The target was a Crp/Fnr family transcriptional regulator from Micrococcales.

Target sequence: MNPGDARATSADTCVARVPVFASLSPHDQHRVEALARPTHLRAGETAYSADDDVSQLVVLHTGRLKIFRLLADGSEQLVRVLLPGEFTGETSVFTRQRPDGYAIALDESQLCVFRHDDLEALITQHPDIGLRMLAAVSERLSDTERRLSSVTSRGVESRLADYLLGLPSTWRDGIATVTLPLAKKDVAALLDTTPESFSRALKSLAEQGLIAVGAGRSVSITQPDRLQQLVDED

Starting binder sequence: MLRIRLYSLSRNRVTVEPEDDDDDILIRLRSRRRDGDRLYYTFEYRYKRTGESGLIFVIREGDELSYEVRED

All structures and binding outcomes here were predicted, with no affinity measurements behind them.

## Mutant 1: position 7

Changing Y to W at position 7 gave a poorer predicted binder than the starting design. Y7, in the binder's first strand, had rested against the target's helical residues D225 and Q228. The larger ring may have fitted this polar patch badly, but the mutant could not be placed reliably on the target.

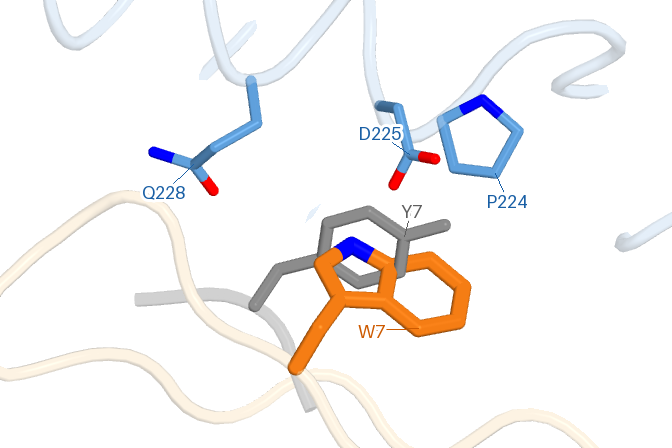
Y to W at position 7 near target P224, D225 and Q228, with the old side chain gray, the new one orange and target residues blue. The close-ups each come from a single predicted structure, whose polar contacts are dashed; some don't hold up in repeat predictions, and the text doesn't count them.

## Mutant 2: positions 13, 23 and 25

The edits R to V at position 13, D to E at 23 and I to L at 25 also made a poorer predicted binder. Binder R13 had formed a salt bridge with target D162, D23 had grazed target W171 and R172, and I25 had paired its backbone with W171. Valine cannot form that salt bridge, a plausible cost, but the binding geometry was uncertain and no edit was isolated.

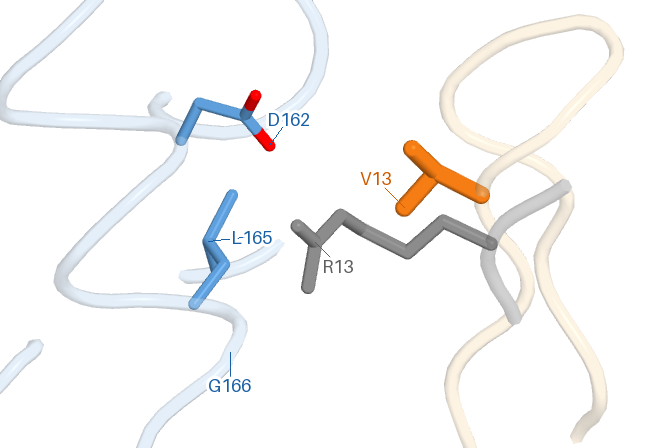
R to V at position 13 near target D162, L165 and G166, with the mutant overlaid on the earlier pose.

## Mutant 3: position 7

With Y to K at position 7, the design became a much better predicted binder. Lysine replaced the ring's packing with a salt bridge to target D225, suggesting that this acidic site preferred a positive partner. Binder L9 gained packing against target P224 and D225, and S10 against Q228. Binder D20 lost its contacts with target D173 and G174, and R32 its salt bridge to E139. This became the best design so far.

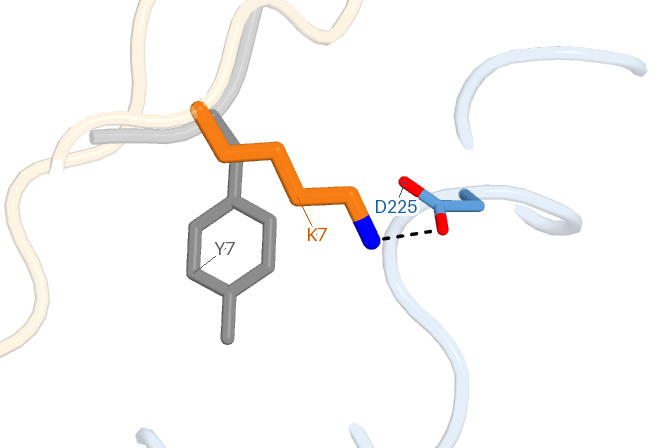
Y to K at position 7 beside target D225, with the old binder overlaid on the new pose.

## Mutant 4: position 26

A much poorer predicted binder resulted from L to K at position 26. L26, in the binder's third strand, had lain against target P168. A charged side chain probably suited proline's nonpolar ring less well, although no dependable pose emerged to confirm this.

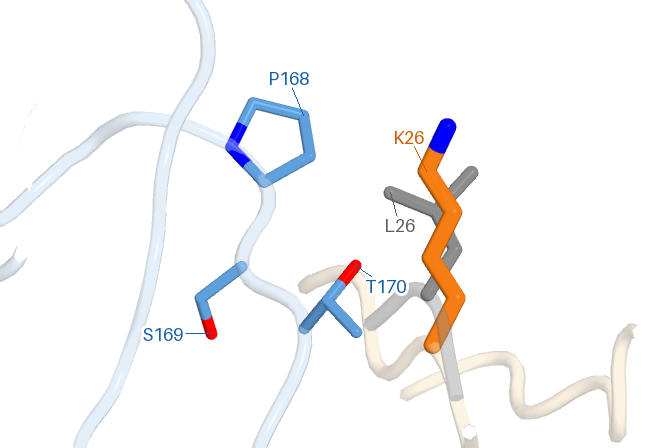
L to K at position 26 near target P168, S169 and T170.

## Mutant 5: position 10

The edit S to R at position 10 likewise produced a much poorer predicted binder. The binder's small serine had sat against target Q228. Arginine may have been too bulky there, but the mutant's placement was too uncertain to tell.

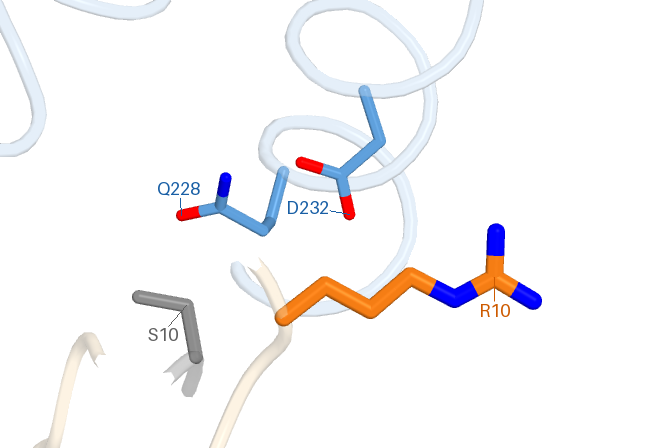
S to R at position 10 near target Q228 and D232.

## Mutant 6: position 17

Changing E to M at position 17 made a poorer predicted binder. Methionine kept glutamate's packing on target W171 and also reached P224, but the binder shifted. Its K7 lost the salt bridge to target D225, which binder R5 took up, and touched Q228 instead. Binder L9 left target P224 and D225 for L165. The rearrangement apparently cost more than the added nonpolar contact returned.

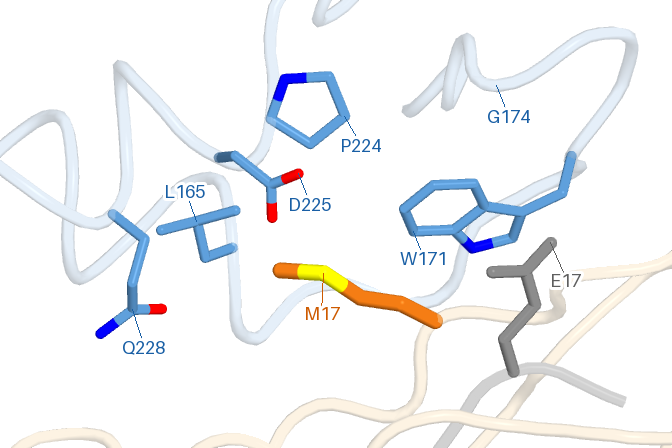
E to M at position 17 among target L165, W171, G174, P224, D225 and Q228.

## Mutant 7: position 30

After R to M at position 30, the design was about as good a predicted binder as before. Binder R30 had hydrogen-bonded to the backbone of target R17, whereas methionine leaned on target P19 and G85. The exchange seemed roughly even, and the edit was not kept.

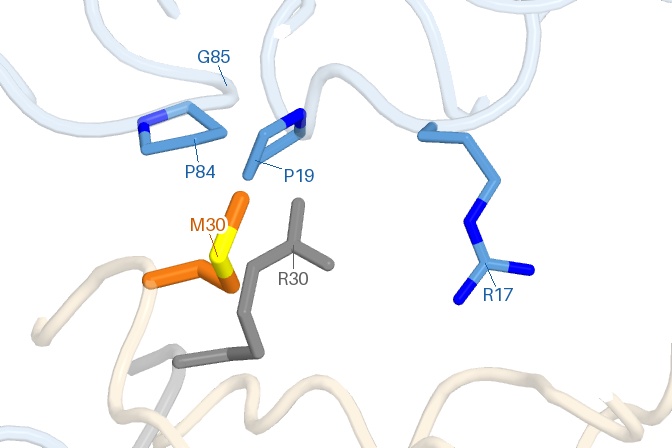
R to M at position 30 near target R17, P19, P84 and G85.

## Mutant 8: position 25

The edit I to V at position 25 yielded a comparable predicted binder. Both residues hydrogen-bonded to target W171 from backbone to backbone, an interaction that did not need isoleucine's extra carbon. Binder D72 lost a salt bridge to target R17 without evident cost. The best design so far stayed unchanged.

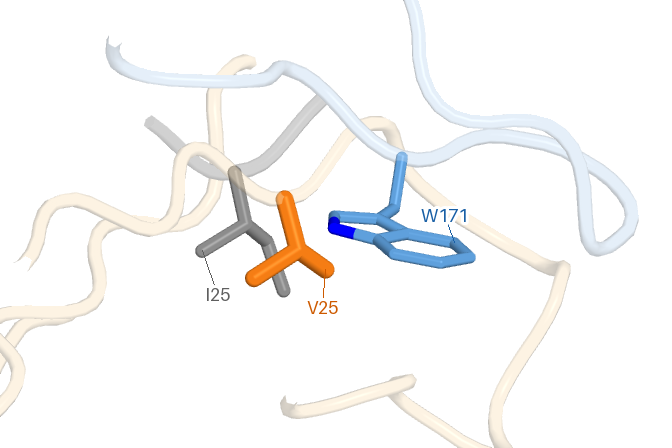
I to V at position 25 beside target W171.

## Mutant 9: positions 16, 17 and 28

Combining V to L at position 16, E to K at 17 and R to V at 28 gave a much poorer predicted binder. Binder V16 had brushed target W171, E17 had packed against it, and R28 had rested on target P168. Without a credible model of the complex, the changes in size and charge could not be disentangled.

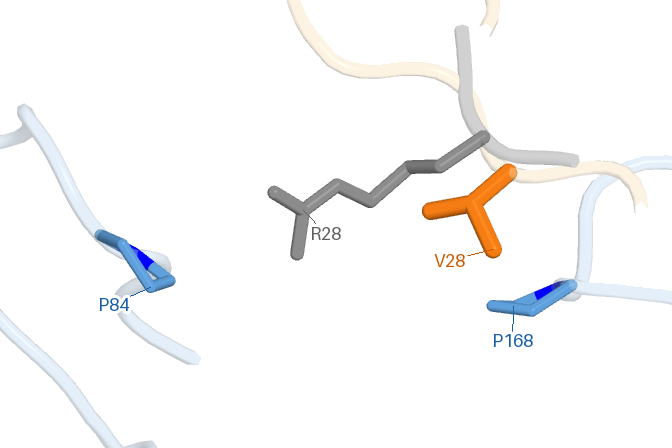
R to V at position 28 near target P84 and P168.

## Mutant 10: positions 21, 23 and 28

The mutant with D to R at position 21, D to E at 23 and R to H at 28 was a much poorer predicted binder. In the binder's loop, position 21 lost a faint contact with target D173, while E23 still skimmed W171 and R172. Binder H28 kept the packing on target P168, and R13 gained contact with Q228. These modest differences did not explain so large a decline.

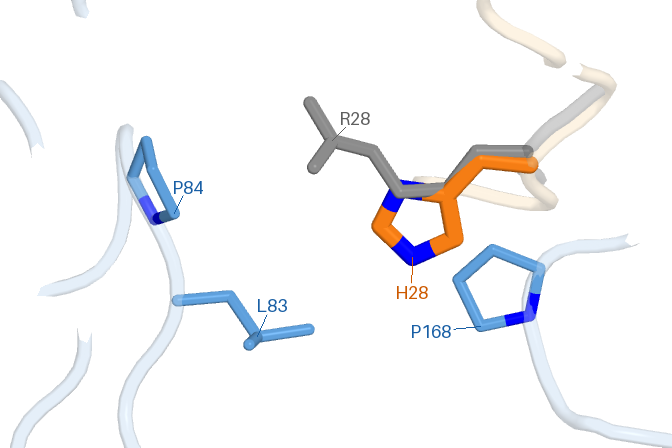
R to H at position 28 near target L83, P84 and P168.

## Mutant 11: position 26

Changing L to Y at position 26 produced a better predicted binder. Both side chains packed on target P168, so the gain may have come from a closer match of surfaces, since aromatic rings often stack well against proline. Lysine, tried here earlier, offered no such flat face. Y26 joined K7 in the best design so far.

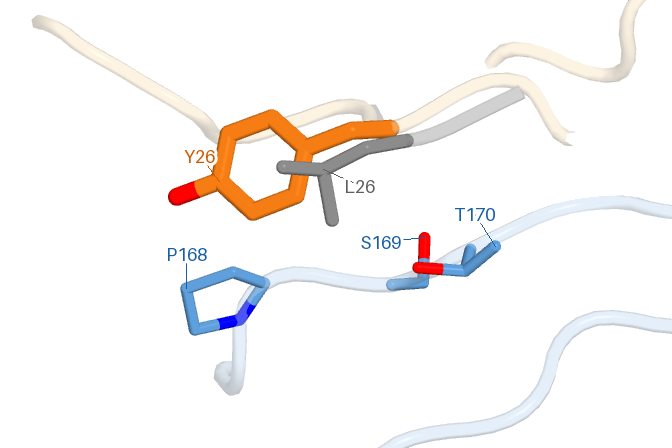
L to Y at position 26 near target P168, S169 and T170.

## Mutant 12: positions 24, 25 and 55

Together, D to P at position 24, I to V at 25 and L to F at 55 made a better predicted binder. Proline gave up aspartate's salt bridge to target R172 and its contact with T170, but still packed on R172. Binder V25 preserved the backbone pairing with target W171, and position 55 made no lasting target contact before or after. Binder D21 now lay against W171 and R172 and hydrogen-bonded to the R172 backbone.

Proline may have stiffened the loop in a useful shape. The valine edit had been neutral alone, but the proline and phenylalanine effects were never separated. All three were carried into the best design so far.

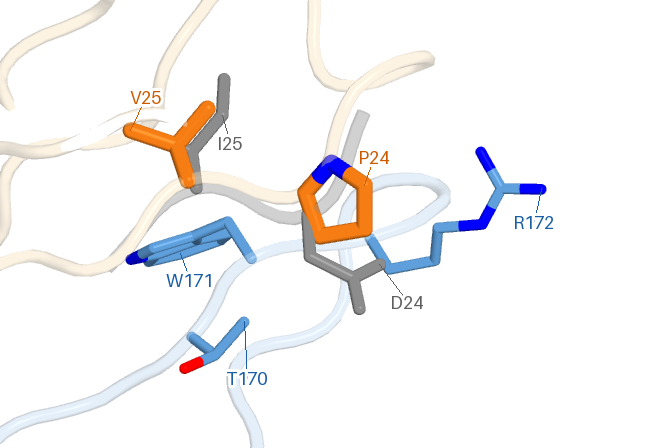
D to P at position 24 and I to V at 25 beside target T170, W171 and R172.

## Mutant 13: positions 13, 21 and 27

A much poorer predicted binder came from R to K at position 13, D to V at 21 and I to T at 27. Binder K13 retained the salt bridge to target D162 and a hydrogen bond to Q228, but lost packing on L165. Valine at 21 abandoned aspartate's contacts with target residues 171 to 174. Binder T27 kept its backbone pairing with target S169 and its packing on W171, adding a hydrogen bond to the latter. Binder E44 also parted from target R17. Reduced nonpolar contact at 13 or 27 may have mattered, but neither edit was tested alone.

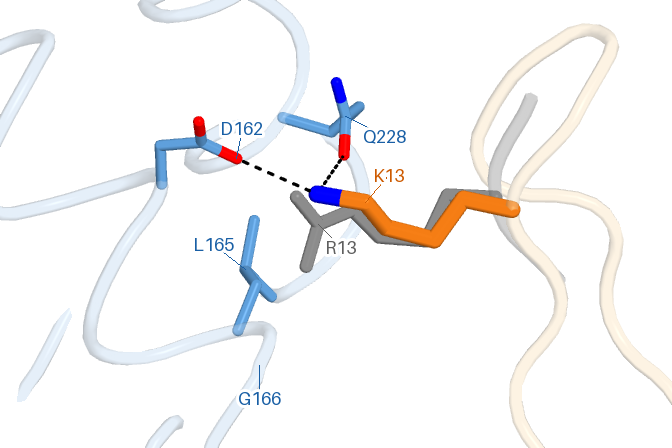
R to K at position 13 near target D162, L165, G166 and Q228.

## Mutant 14: positions 4, 21 and 72

With I to V at position 4, D to S at 21 and D to N at 72, the mutant was an essentially equivalent predicted binder. Position 4 had no persistent target contact in either form. Serine lost the contacts of binder D21 with target residues 171 to 174, and asparagine lost D72's salt bridge to target R17. Binder E44 stopped packing on R17 too.

Either those contacts contributed little or relief of repulsion offset them, since binder D21 had been near target D173, and binder R30 no longer crowded target R17. This also cast doubt on lost D21 contacts as the sole cause of the preceding decline. The edits were not kept.

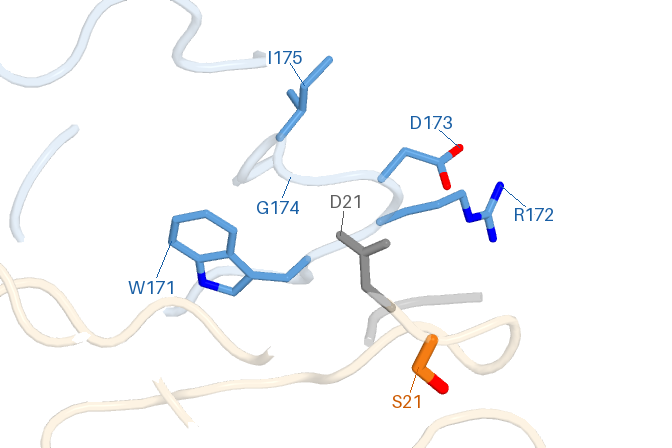
D to S at position 21 near target W171, R172, D173, G174 and I175.

## Mutant 15: positions 13, 26 and 49

The edits R to Y at position 13, Y to K at 26 and R to I at 49 gave a much poorer predicted binder. They removed the binder arginine that engaged target D162, L165 and Q228, the ring on target P168, and a positive charge near target R172. Any relief of repulsion was apparently outweighed. Lysine at 26 had already been costly alone, but no trustworthy pose was available to apportion the loss.

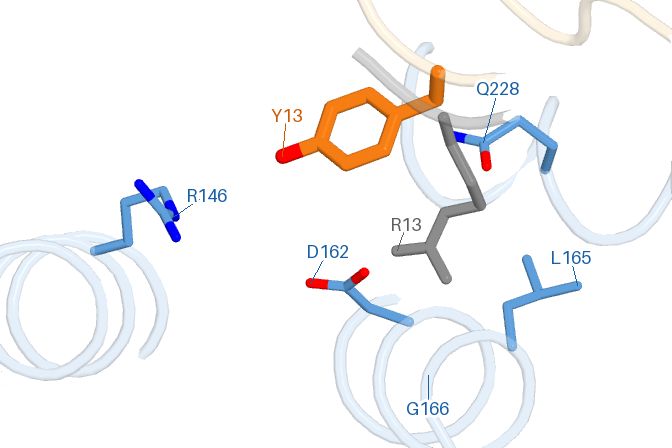
R to Y at position 13 near target R146, D162, L165, G166 and Q228, with the mutant overlaid on the earlier pose.

## Mutant 16: position 7

Changing K to L at position 7 left a much poorer predicted binder. The salt bridge to target D225 vanished, and leucine found no stable partner. The binder shifted, withdrawing its L9 from target P224, D225 and Q228 and bringing its E17 near the like-charged D225. With the tyrosine and tryptophan results, this suggested that position 7 needed charge more than hydrophobic bulk.

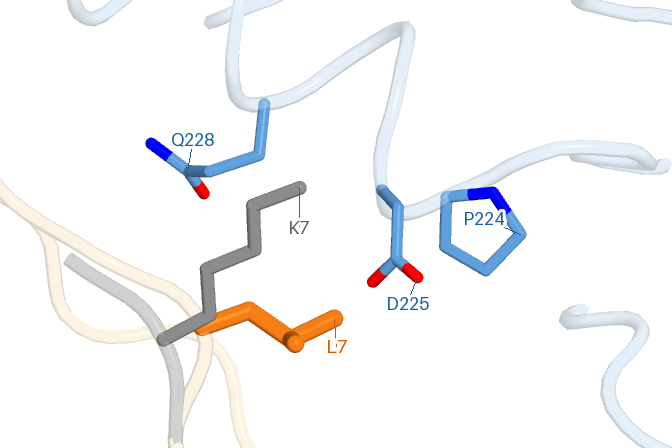
K to L at position 7 near target P224, D225 and Q228, with the old binder overlaid on the new pose.

## The resulting design

Mutant 12 was the best overall and a much better predicted binder than the start, with a confidently modelled interface. It carried the new residues K7, P24, V25, Y26 and F55.

Final binder sequence: MLRIRLKSLSRNRVTVEPEDDDDPVYIRLRSRRRDGDRLYYTFEYRYKRTGESGFIFVIREGDELSYEVRED

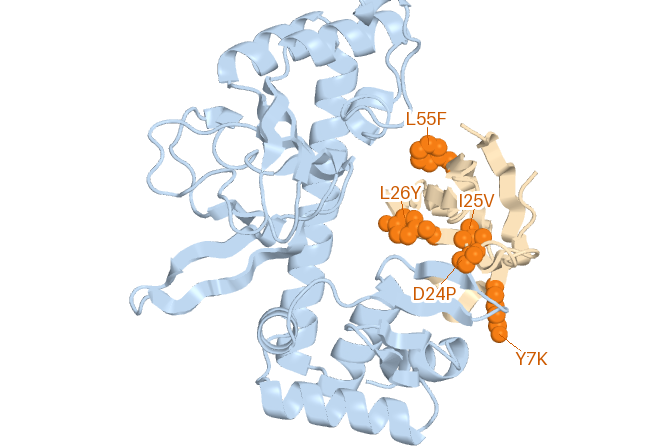
The final complex, with the target pale blue, the binder pale orange and side chains that differ from the start as orange spheres.

The predictions favored a binder that paired its third strand with target S169 and W171, through the backbones of positions 27 and 25, and anchored its first strand on the nearby helix. The clearest side-chain preferences were lysine at 7 for target D225 and tyrosine at 26 for target P168. Binder L9 and a small residue at 10 supported the packing around target Q228, while E17 and P18 lay against W171.

Evidence from combined edits tentatively favored keeping binder R13 opposite target D162, along with I27 and R28, and adopting P24 with F55. Position 25 accepted isoleucine or valine, position 30 accepted arginine or methionine, and the contacts of D21 and D72 appeared dispensable. The predictions argued against uncharged bulk at 7, arginine at 10, methionine at 17 and lysine at 26.